# Substitutions in a minibinder against ResA

An arginine in a loop of the thiol-disulfide oxidoreductase ResA from *Poriferisphaera corsica* offers a binder both a positive charge and a long side chain to lie against. A 79-residue minibinder meets the site around it with an N-terminal loop and its first helix.

Target sequence: MLIVLVAFAGCARQAPGFSAPMLRAGEVDREGRLVNDDEFVLSENRGKYVLVFFWMADSHLCRVQAGWVQRAWERFGGRDDFTVIGLSLDDNPSETIRFTEAAGMSFPQAYLGKWEFDQVRPAYGTRGVPAVFLVNPEGKIVGVNLRDGEILDVVTEQLKVGKK

Starting binder: MGKRWFYFPPLENAEDATEEDIDNYFYYIEYALKEGFENLIEEDKEEFRNFLKVLEEGVFEKHKKEHKEIIKKLKEVLK

All structures and binding effects here are computed, not measured, and reflect a prediction model's assessment of the interface. Each variant is made from the running best and compared with it.

## 1. Phenylalanine 8 to tyrosine

Phe8, in the binder's loop, lies against target Arg127 and Gly128. Tyrosine is predicted to be neutral and is not kept. Its ring touches the same pair, and the added hydroxyl finds no evident partner.

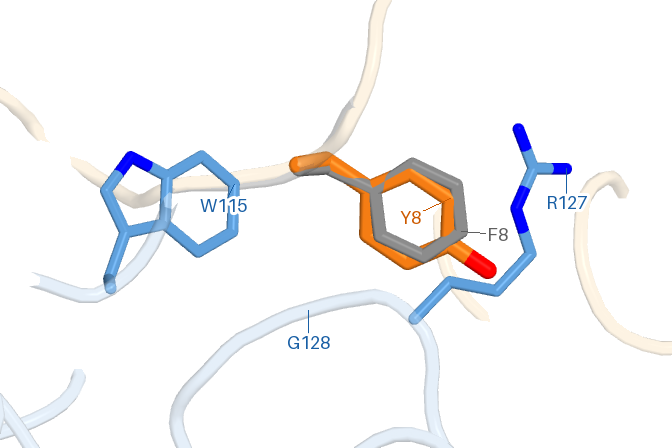
Phenylalanine 8 (gray) to tyrosine (orange), with target Trp115, Arg127 and Gly128 in blue. Each close-up shows one of several predicted models, with close polar atoms joined by dashes; the text follows the consensus of the predictions, so the two can differ.

## 2. Tyrosine 31 to asparagine

On the binder's first helix, Tyr31 covers target Leu61 and Val64. Asparagine performs about equally in silico, so the starting design stands. It reaches only Leu61, suggesting that the Val64 contact is dispensable.

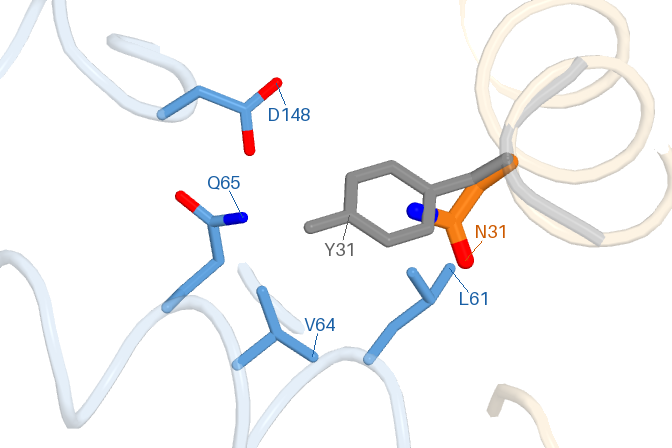
Tyrosine 31 to asparagine, with target Leu61, Val64, Gln65 and Asp148.

## 3. Lysine 3 to leucine

Binder loop residue Lys3 forms a salt bridge with target Asp58 and touches Ser59, His60 and the similarly charged Arg63. Leucine is expected to make little difference and is set aside. It touches all four residues, and losing an attraction may be offset by losing a repulsion.

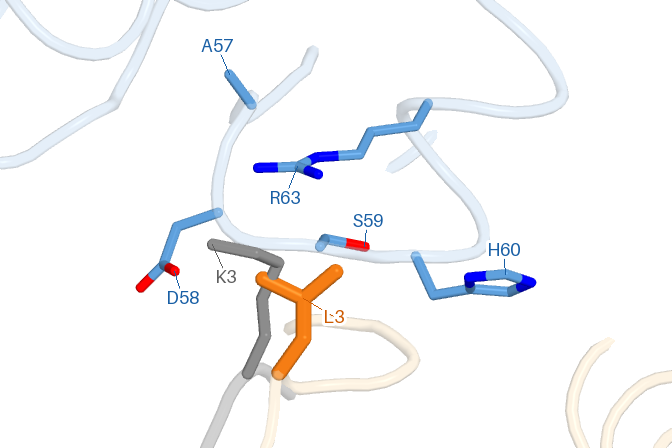
Lysine 3 to leucine, with target Asp58, Ser59, His60 and Arg63.

## 4. Tryptophan 5 to leucine

Trp5, in the binder's loop, rests on target His60, while its backbone hydrogen-bonds to Ser59 and Leu61. The leucine variant is predicted to bind more tightly and becomes the running best. Leu5 keeps those interactions and adds nonpolar contact with target Leu61, which its smaller, branched side chain probably fits better.

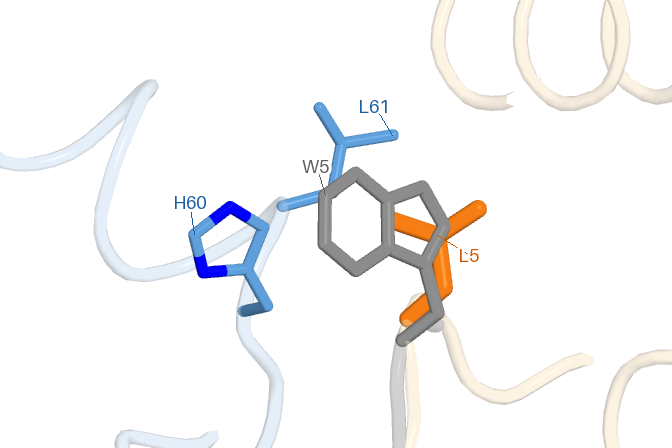
Tryptophan 5 to leucine, with target His60 and Leu61.

## 5. Aspartate 21 to tryptophan

In the running best, Asp21 on the first helix only grazes target Arg127. Tryptophan is predicted to be deleterious and is dropped. The ring finds no stable contact, and removing a negative charge near the arginine is a plausible cost.

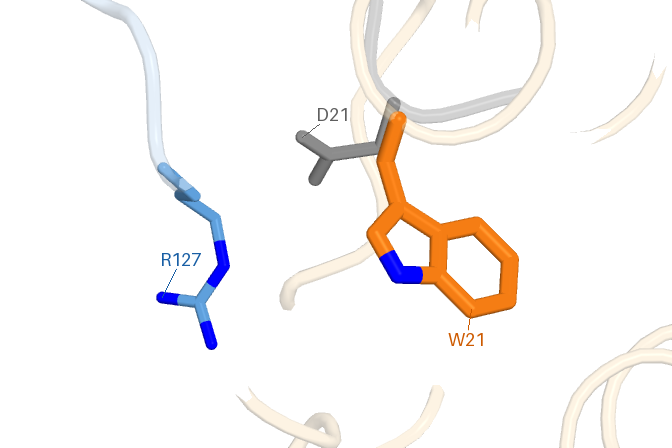
Aspartate 21 to tryptophan, with target Arg127.

## 6. Phenylalanine 8 to tyrosine

With Leu5 now in place, binder Phe8 still lies along target Arg127 and Gly128. Tyrosine is expected to help this time and is carried forward. Its partners are unchanged, although binder Lys3 gains contact with target His60. The contacts do not clearly explain the difference from variant 1.

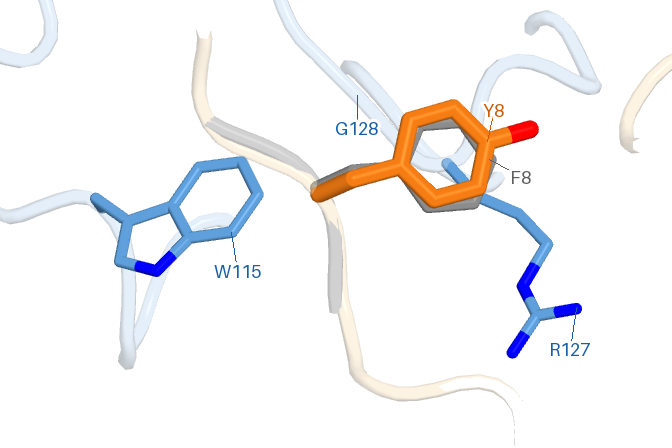
Phenylalanine 8 to tyrosine, with target Trp115, Arg127 and Gly128.

## 7. Tyrosine 28 to phenylalanine

Tyr28 extends from the binder's helix onto target Leu61. Phenylalanine underperforms in silico, so tyrosine stays. The ring still meets Leu61, while target Arg127 gains a hydrogen bond to the backbone of binder Pro10 and loses packing with binder Asp21. No direct contact explains the hydroxyl's apparent value.

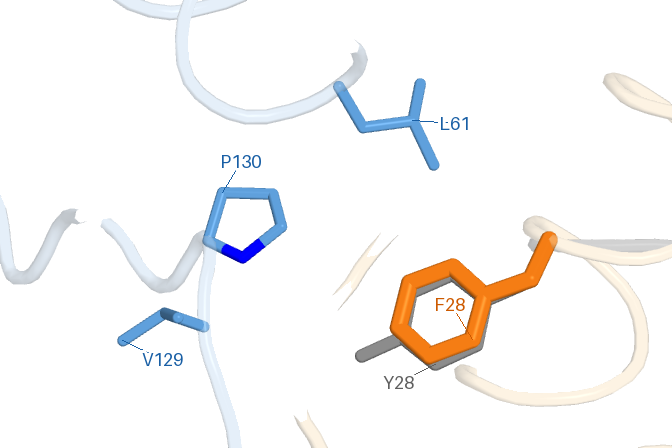
Tyrosine 28 to phenylalanine, with target Leu61, Val129 and Pro130.

## 8. Tyrosine 31 to glutamate

Binder Tyr31 sits on the nonpolar patch of target Leu61 and Val64. With glutamate, the design is predicted to bind more weakly and is discarded. Glu31 retains only Leu61 from that patch and approaches target Asp148. Since asparagine loses Val64 without penalty, charge repulsion is the likelier cause.

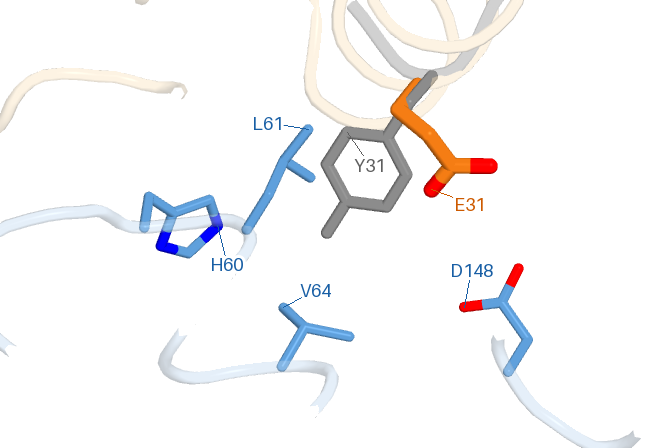
Tyrosine 31 to glutamate, with target His60, Leu61, Val64 and Asp148.

## 9. Tyrosine 31 to arginine

Arginine replaces the same binder tyrosine over target Leu61 and Val64. The predicted effect is neutral, leaving the running best unchanged. Arg31 also keeps only Leu61, supporting the inference that glutamate's problem is its negative charge.

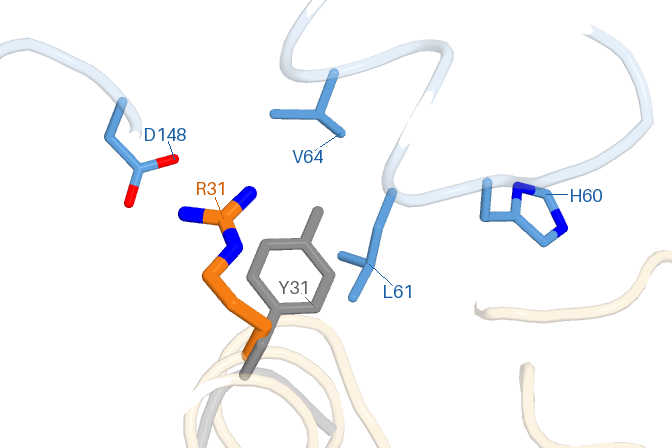
Tyrosine 31 to arginine, with target His60, Leu61, Val64 and Asp148.

## 10. Asparagine 24 to phenylalanine

From the binder's helix, Asn24 hydrogen-bonds to target Asn145 and Arg147. Phenylalanine is expected to hurt and is not adopted. It settles against target Gly128 and Val129 instead, and binder Tyr27 loses its hydrogen bond to target Gln65. The new packing apparently cannot replace these polar interactions.

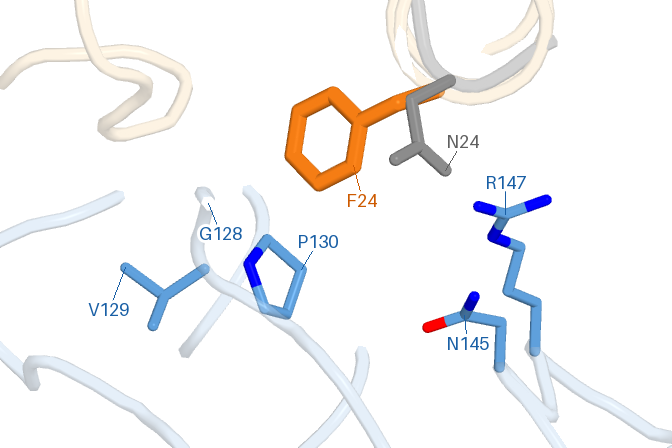
Asparagine 24 to phenylalanine, with target Gly128, Val129, Asn145 and Arg147.

## 11. Leucine 11 to tyrosine

Leu11, in the binder's loop, makes only marginal contact with target Arg127. Tyrosine is predicted to be strongly deleterious, so leucine remains. The ring lies against Arg127, but the arginine's salt bridge to binder Asp21, present in the running best, disappears. The larger side chain may draw the arginine away from that partner.

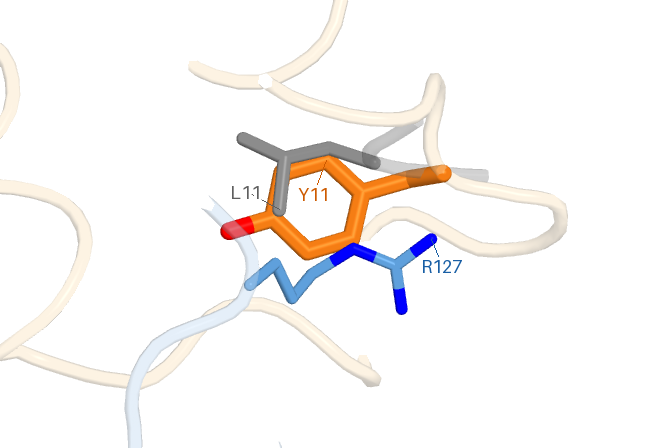
Leucine 11 to tyrosine near target Arg127, with the old binder overlaid on the new pose.

## 12. Tyrosine 27 to arginine

Binder helix residue Tyr27 touches target Leu61, Arg147 and Asp148 and hydrogen-bonds to Gln65 and Asp148. The arginine variant underperforms in silico and is dropped. Arg27 makes just a backbone hydrogen bond to target Arg147, with their positive charges close, and the binder shifts. Lost contacts and repulsion probably both contribute.

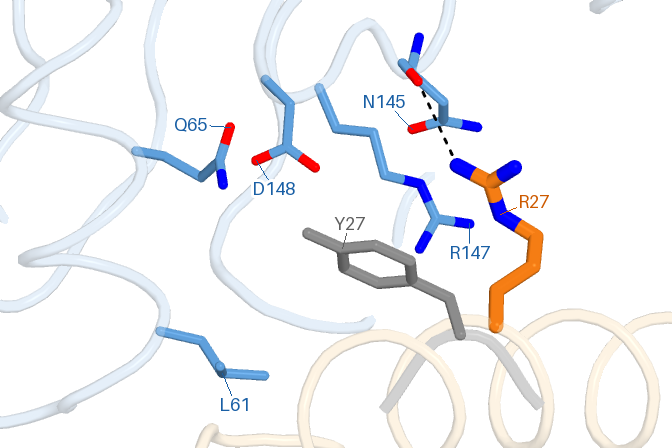
Tyrosine 27 to arginine, with target Leu61, Gln65, Arg147 and Asp148.

## 13. Arginine 4 to phenylalanine

Arg4, in the binder's loop, shares a backbone hydrogen bond with target His60. Much weaker binding is predicted with phenylalanine, and arginine stays. The backbone bond survives, but neighboring binder Lys3 loses target Ser59 and its salt bridge to Asp58. This hints at a disturbed loop without fully explaining so large an effect.

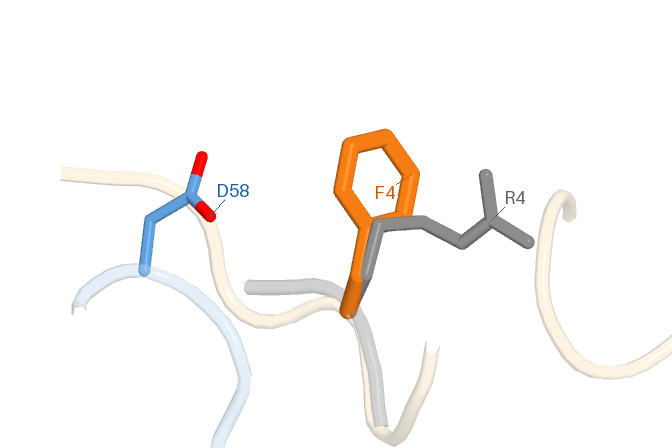
Arginine 4 to phenylalanine, with target Asp58.

## 14. Proline 9 to glutamate

Binder loop residue Pro9 rests against target Trp115 and Arg127. Glutamate is predicted to be beneficial and joins the running best. Glu9 gives up Trp115 but forms a salt bridge with target Arg121 and a backbone hydrogen bond with Arg127. The gain likely reflects two things proline lacks: a negative charge and a backbone NH.

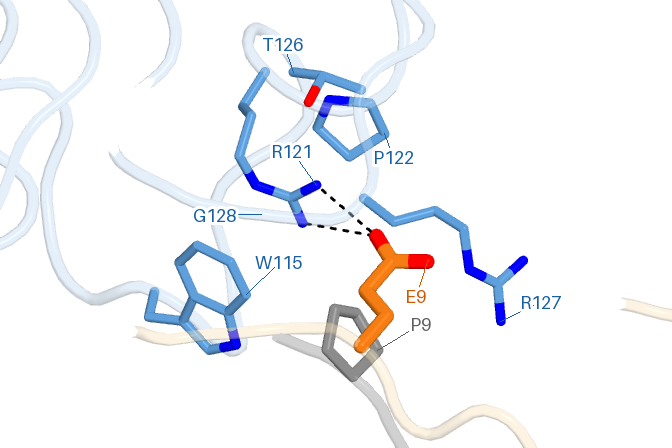
Proline 9 to glutamate, with target Trp115, Arg121 and Arg127.

## 15. Tyrosine 31 to phenylalanine

This substitution removes the hydroxyl from binder Tyr31, which contacts target Leu61 and Val64. It is expected neither to help nor to hurt and is not kept. Phe31 holds both contacts and adds target His60, so the hydroxyl seems unimportant here.

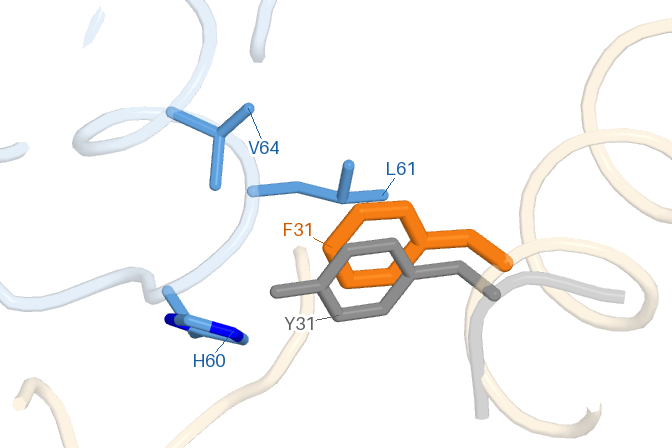
Tyrosine 31 to phenylalanine, with target His60, Leu61 and Val64.

## 16. Aspartate 21 to leucine

Binder Asp21 forms a salt bridge with target Arg127 in the running best. Leucine underperforms by a wide margin in silico and is discarded. It touches the arginine but cannot pair with its charge, and binder Asp23 loses a salt bridge to target Arg147. A new bridge from binder Glu9 to Arg127 apparently fails to compensate.

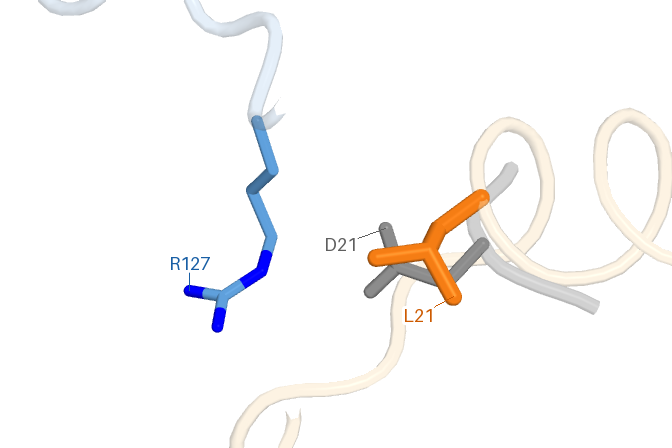
Aspartate 21 to leucine, with target Arg127.

## 17. Leucine 5 to lysine

Binder Leu5 fits against target His60 and Leu61, with backbone hydrogen bonds to Ser59 and Leu61. Lysine is expected to hurt greatly, so leucine is retained. Lys5 merely brushes target Asp58 and Ser59, losing both the packing and the backbone bonds. Its charge probably suits the nonpolar surface of Leu61 poorly.

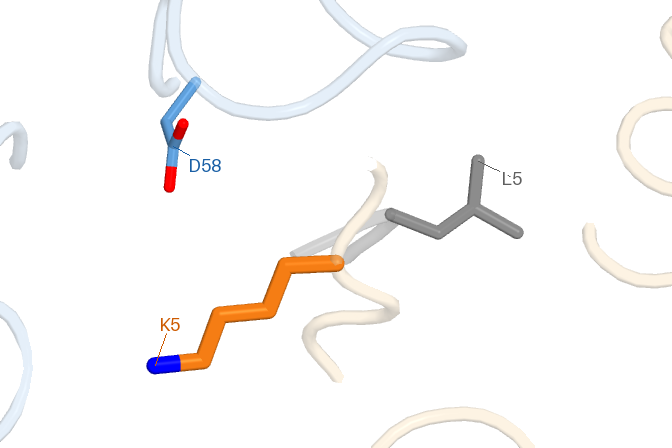
Leucine 5 to lysine near target Asp58, with the old binder overlaid on the new pose.

## The final design and the target's preferences

The overall best is variant 14, combining tryptophan 5 to leucine, phenylalanine 8 to tyrosine and proline 9 to glutamate. It far outperforms the starting design in silico, and its interface is predicted with confidence.

Final binder: MGKRLFYYEPLENAEDATEEDIDNYFYYIEYALKEGFENLIEEDKEEFRNFLKVLEEGVFEKHKKEHKEIIKKLKEVLK

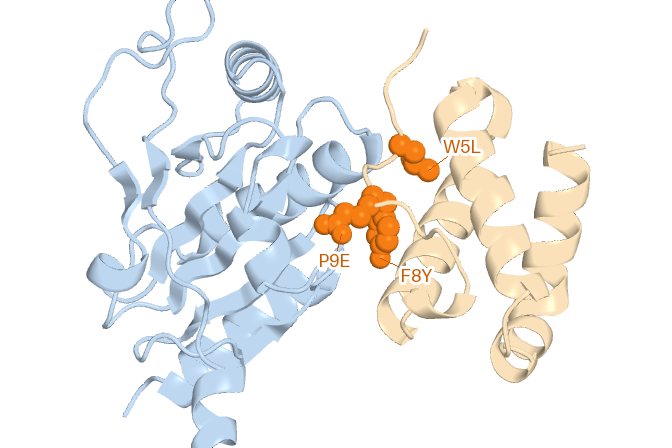
The final complex, with the target pale blue, the binder pale orange and the substituted side chains as orange spheres.

The predictions favor a binder loop whose backbone hydrogen-bonds to target Asp58 through Leu61, Arg127 and Val129. Within it, they favor leucine at 5 against target Leu61, glutamate at 9 toward target Arg121 and, less clearly, tyrosine at 8. Binder Tyr7 contacts target Met56, Trp115 and Val129, but no variant tests it.

On the binder's helix, they favor aspartate at 21 for target Arg127, asparagine at 24 for target Asn145 and Arg147, and tyrosines at 27 and 28 around target Leu61. Binder position 3 tolerates leucine, and position 31 accepts varied side chains.

The predictions argue against lysine at binder position 5, negative charge at 31, positive charge at 27, and the aromatic replacements tried at 4, 11, 21 and 24. Overall, they favor nonpolar contact at target Leu61 and acidic or hydrogen-bonding partners for target Arg121, Arg127 and Arg147.